The target is cell division protein ZapA from Jeotgalicoccus.

Target sequence: MGERKTRIAVKIYNEYYTLVGTDSEEHLRKVAEEVDSNITAIASNSPGLDTTRKAVLTACNIMDDYIKLKEKYEALEKEHSALKKGN

Starting minibinder: NDDEPMPPAEIAFDDSIVDSMLKFLKDSDIEIEPEPSSPKKRLKQRAILAAIRALDVIARLKKKMNN

Predicted starting complex, target first:
């Protein structure tokens, strides 16, 4: 009974999606709201894009943010590891 | 006017962008149901999932950096 995935209907940029995941409903809803906010911001600066292109651009921008943050984290981790080795 | 920018068409979906999103979605534990039959709607759904996952992994990484 408690082994089923969580399923919720969310509205993202004026369309409904059924999200399915192992996280709580609260988490899935929060992430969906954050995606909606990001698409809305992108759309205000991208007149004339259809909704598919707006979604792709949004995904690319956030993935780029992740890549930059990951590179920062890995650089800090490398420096931290070097200090632990007994500088 | 050859210098005038072509806004939406110039952000066209080349294969490397689609491939990057698909690789990024590998092992994601969040899915959207049902899978659409239209290729354009499938691309939009995959883009929505990639955005969801990107925000999730950013949040997780920020937690690690604060600890």

All structures and binding outcomes here are computed predictions, not measurements.

Problem: Binder A51, in helix 2, rests against target V35 and A59. Is binding lost with A51→W?

Solution: No, it is predicted to be preserved, and the starting design remains the current lead. Tryptophan also reaches target N38, I39, T58 and I62, but contacts elsewhere both form and break, perhaps cancelling out.

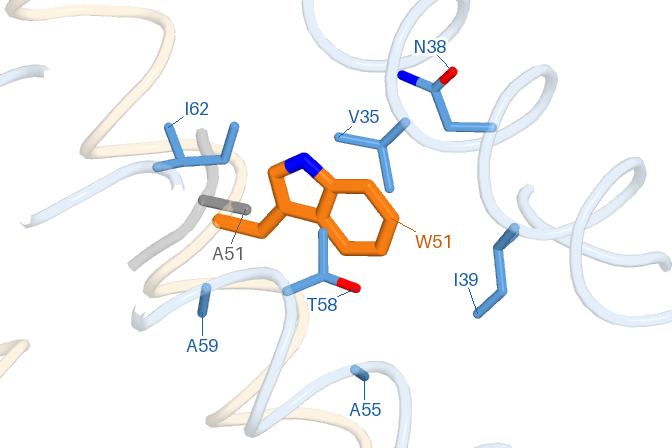
A51→W, with the old side chain gray, the new one orange, and target V35, N38, I39, A55, T58, A59 and I62 blue. Throughout, dashed lines are the polar contacts of just the one model drawn; the text follows the consensus of the predictions, so the two can differ.

Problem: Binder I11, in helix 1, has no steady contact with the target. If the binder carried I11→W, would binding get stronger?

Solution: No, predicted binding stays about the same. Tryptophan finds no lasting partner either, which probably leaves its extra surface unused.

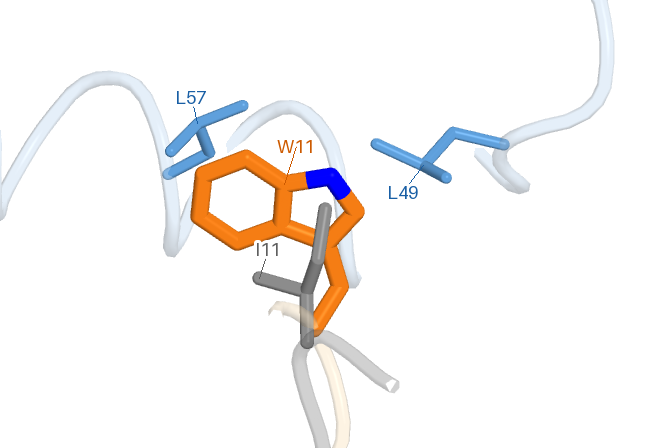
I11→W with target L49 and L57.

Problem: Binder E31, in the strand, forms a backbone-to-backbone hydrogen bond with target V20. Is E31→P a gain or a loss?

Solution: A large predicted loss. The bond disappears, the binder shifts, and its I30 and I32 let go of target L28, Y17 and L19. Proline lacks an amide hydrogen and restricts the backbone, so it likely disrupts the strand pairing.

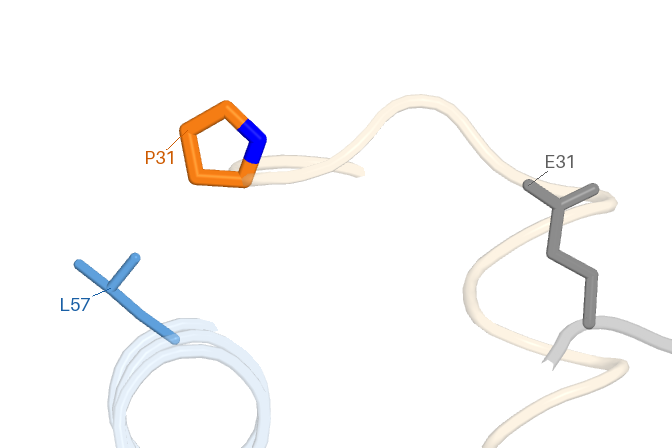
E31→P with target L57, the old binder overlaid on the new pose.

Problem: Back at binder A51, which touches target V35 and A59, does A51→F improve binding?

Solution: No, modelled binding is far worse. Phenylalanine adds target I39, A55, T58 and I62, while binder K40, L43 and K44 lose contacts with target T52, V56 and T51. Since the larger tryptophan is tolerated, neither size nor the contacts clearly explain the drop.

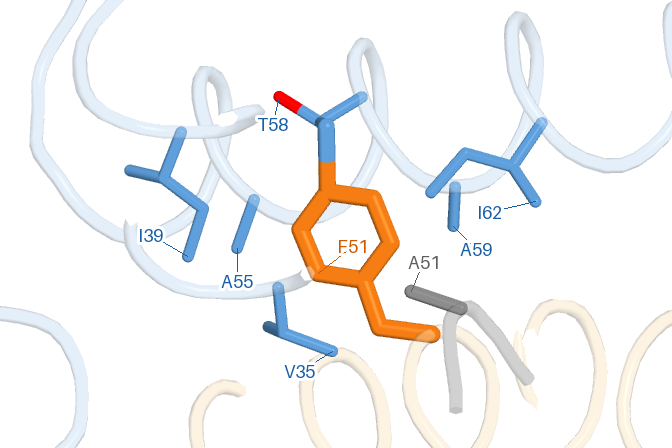
A51→F with target V35, I39, A55, T58, A59 and I62.

Problem: Binder R60, in helix 2, only grazes target D23. Does R60→K do anything to binding?

Solution: Yes, it strengthens predicted binding, and this variant becomes the current lead. Lysine forms a salt bridge with D23, in a target loop. Both side chains are positive, so the advantage probably lies in how lysine places its charge.

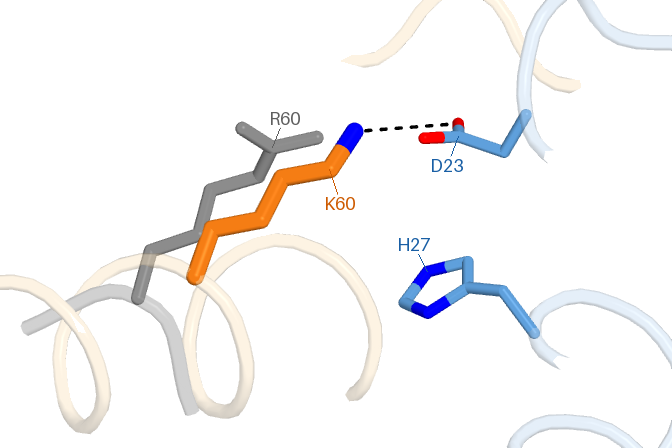
R60→K with target D23 and H27.

Problem: Binder L61, in helix 2, nestles among target Y66, L69, K70 and Y73. Is binding lost with L61→K?

Solution: Yes, predicted binding declines sharply. Lysine makes no steady contact, and nearby binder K62 and M65 lose target L69 and Y73. A charged tip likely suits this largely hydrophobic helix face poorly, especially beside target K70.

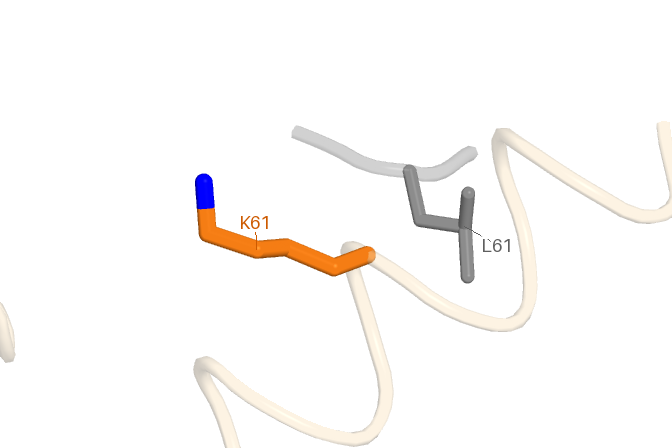
L61→K, the old binder overlaid on the new pose, with no target residue near enough to draw.

Problem: If the binder instead carried L61→Y against that patch of target Y66, L69, K70 and Y73, would binding get stronger?

Solution: No, it is expected to stay about level with the current lead. Tyrosine keeps the same partners, its ring apparently replacing leucine's nonpolar surface.

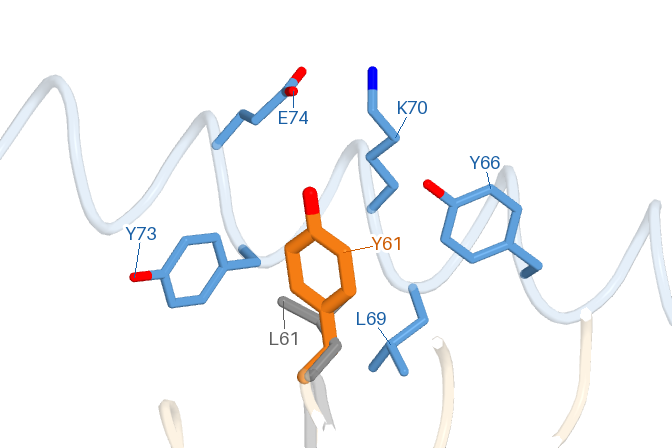
L61→Y with target Y66, L69, K70, Y73 and E74.

Problem: This step returns to binder E31, whose backbone pairs with target V20. Is E31→V a gain or a loss?

Solution: Seemingly neither; the prediction is a wash. Valine suits strands and retains the hydrogen bond, suggesting that the backbone matters more here than the charge.

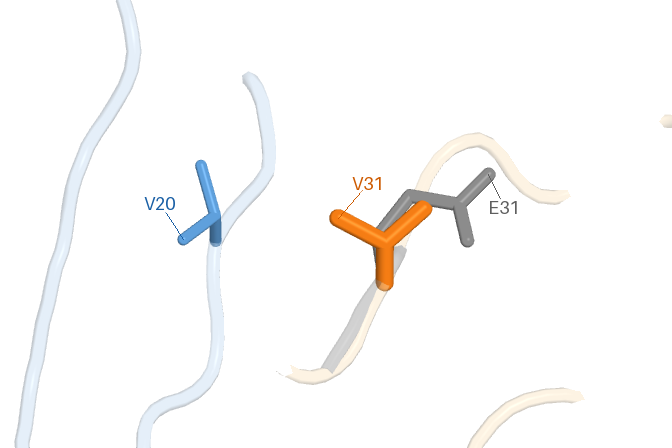
E31→V with target V20.

Problem: Binder L43, in helix 2, leans on target T52 in the current lead. Does L43→S improve binding?

Solution: No, computed binding is about the same. Serine only brushes target T52, while binder D14 picks up target V56. The leucine contact appears dispensable.

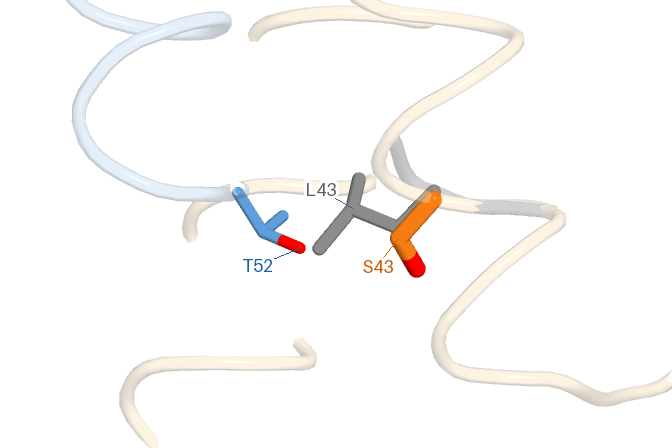
L43→S with target T52.

Problem: At that same contact between binder L43 and target T52, does L43→T do anything?

Solution: Not really, it is predicted to be neutral. Threonine stays against target T52, and binder D14 again meets target V56. This position seems to accept small polar residues, though the current lead keeps leucine.

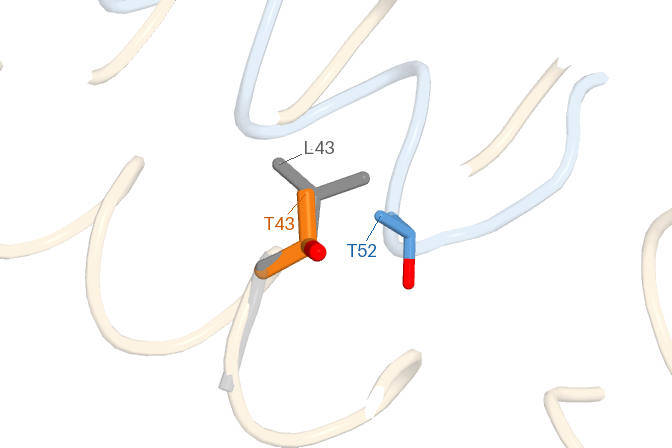
L43→T with target T52.

Problem: Binder L25, in helix 1, lies against target M63 and Y66. Is binding lost with L25→Q?

Solution: Yes, predicted binding declines. Glutamine keeps target M63 but loses Y66, and the salt bridge from binder K40 to target D50 also goes. A polar amide is probably a poorer match for this hydrophobic surface.

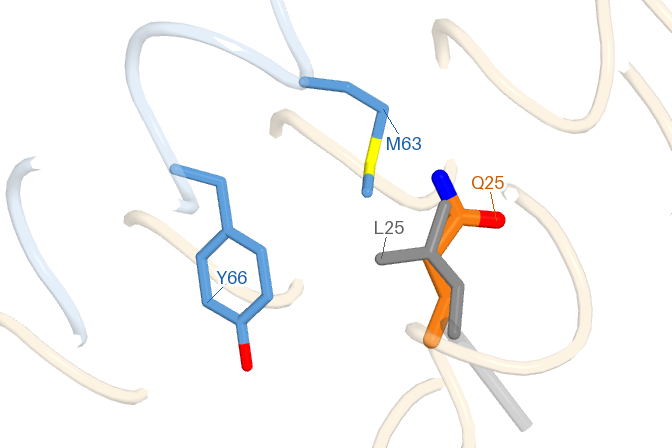
L25→Q with target M63 and Y66.

Problem: Binder D14, in helix 1, forms a salt bridge with target R53. If the binder carried D14→L, would binding get stronger?

Solution: Yes, it is predicted to get stronger, and the substitution joins R60→K in the current lead. Leucine gives up the bridge and settles against target V56. Covering that nonpolar side chain plausibly outweighs both the lost bridge and a new closeness between like-charged binder D2 and target D50.

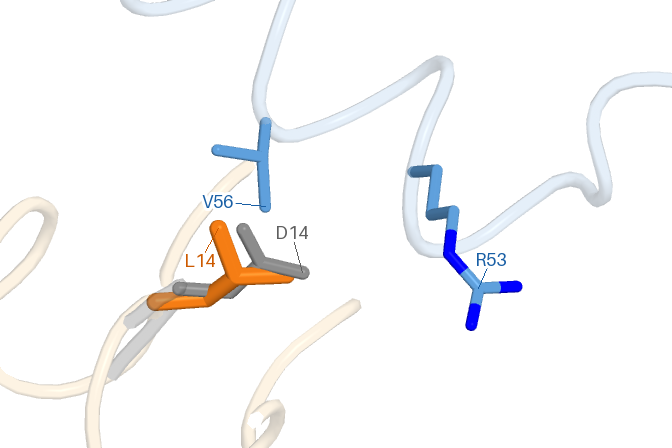
D14→L with target R53 and V56.

Problem: Binder E31 still holds target V20 through its backbone. Is E31→F a gain or a loss?

Solution: Neither, by the prediction. Phenylalanine preserves the hydrogen bond and adds packing against target V20 without evident benefit, again pointing to the backbone as what counts.

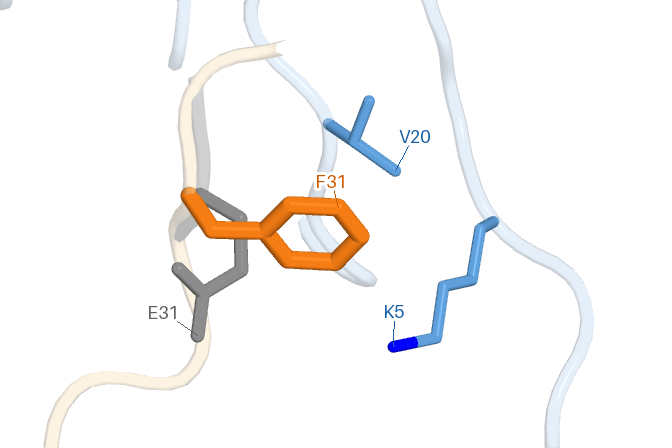
E31→F with target K5 and V20.

Problem: Binder I52, in helix 2, fits against target L19, V31 and V35. Does I52→W improve binding?

Solution: No, it is predicted to bind worse. Tryptophan additionally reaches target V10, I12, Y17 and A32, but binder V18, I32 and Q45 lose target V56, L19 and Y17, respectively. The bulky ring may displace packing that already works.

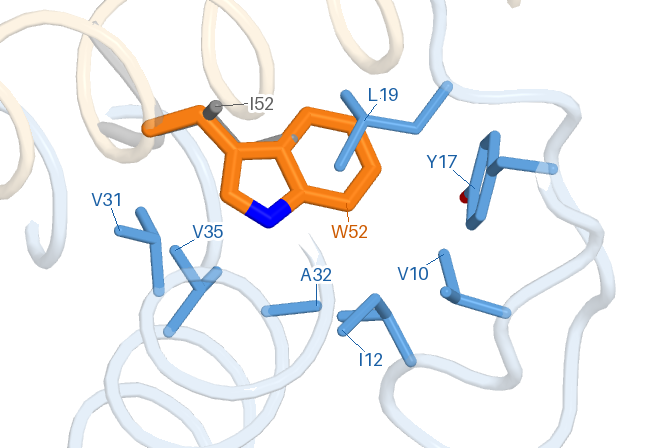
I52→W with target V10, I12, Y17, L19, V31, A32 and V35.

Problem: Binder D29, in a loop, hydrogen-bonds to target T22 but sits near the similarly negative target E3 and D23. Does D29→R do anything to binding?

Solution: Not really, the modelled effect is neutral. Arginine merely skims target V20. Relief from charge repulsion may be offset by the lost hydrogen bonds.

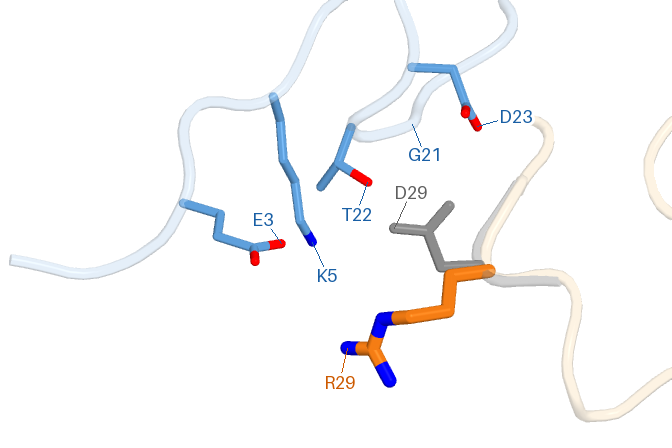
D29→R with target E3, K5, G21, T22 and D23.

Problem: Binder I58, in helix 2, contacts target D65 and Y66. Is binding lost with I58→W?

Solution: No, predicted binding is preserved. Tryptophan retains those partners and extends to target L69, while binder A54 gains target M63. There seems to be room for the ring but little reward.

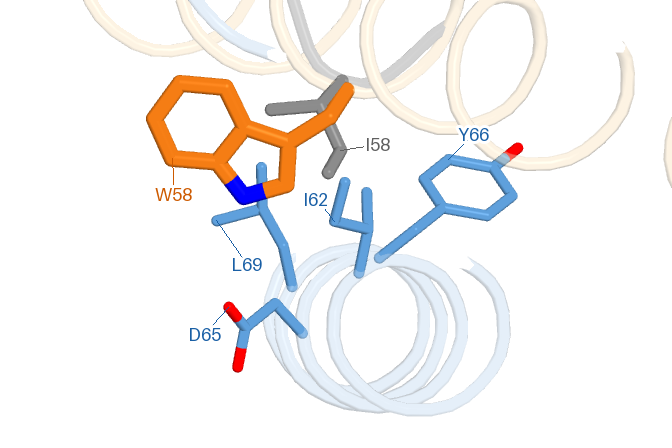
I58→W with target I62, D65, Y66 and L69.

Problem: Binder V57, in helix 2, touches target Y66. If the binder carried V57→L, would binding get stronger?

Solution: No, it is expected to stay about the same. Leucine meets the same tyrosine, so its extra length apparently adds little.

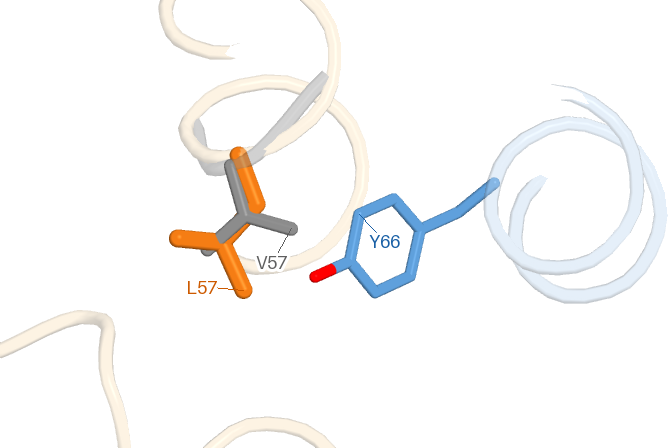
V57→L with target Y66.

Problem: Binder V57 can also be shortened where it meets target Y66. Is V57→A a gain or a loss?

Solution: Seemingly neither, as computed binding holds level. Alanine still reaches target Y66, and binder A54 picks up target M63. Size appears to matter little across this range.

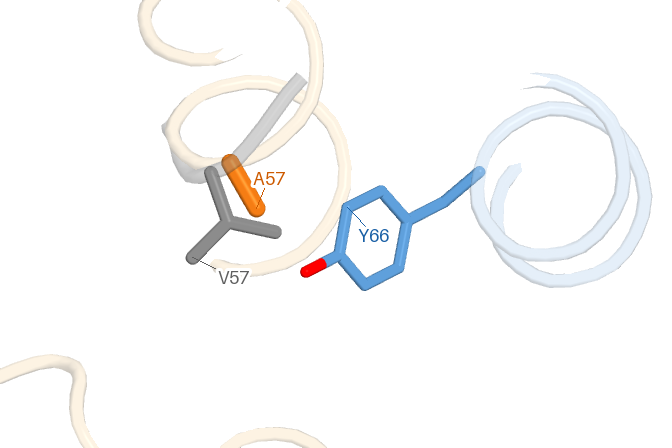
V57→A with target Y66.

The best design overall carries D14→L and R60→K. It is predicted to bind far better than the start, and its interface is modelled with confidence.

Final sequence: NDDEPMPPAEIAFLDSIVDSMLKFLKDSDIEIEPEPSSPKKRLKQRAILAAIRALDVIAKLKKKMNN

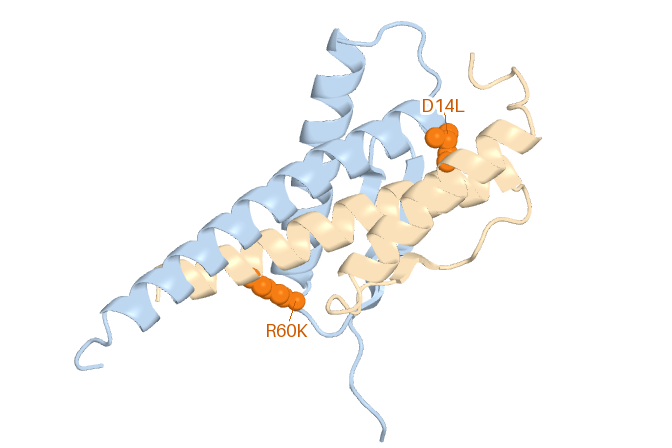
The whole final complex, with the target pale blue, the binder pale orange, and the side chains from D14→L and R60→K as orange spheres.

Against this target, the predictions favor hydrophobic coverage of the ZapA helices. Leucine suits binder position 14, against target V56, and position 25, against target M63 and Y66. Binder position 52 prefers isoleucine to tryptophan, while position 61 takes leucine or tyrosine beside target L69, K70 and Y73. The predictions also favor lysine at binder position 60, bridging to target D23, and a residue at binder position 31 that keeps the backbone paired with target V20, whether glutamate, valine or phenylalanine.

Binder positions 11, 29, 43, 57 and 58 tolerate the substitutions tried without predicted gain. The binder residues to avoid are proline at 31, glutamine at 25, lysine at 61, tryptophan at 52 and phenylalanine at 51, where alanine suffices. Touching more of the target does not by itself improve predicted binding.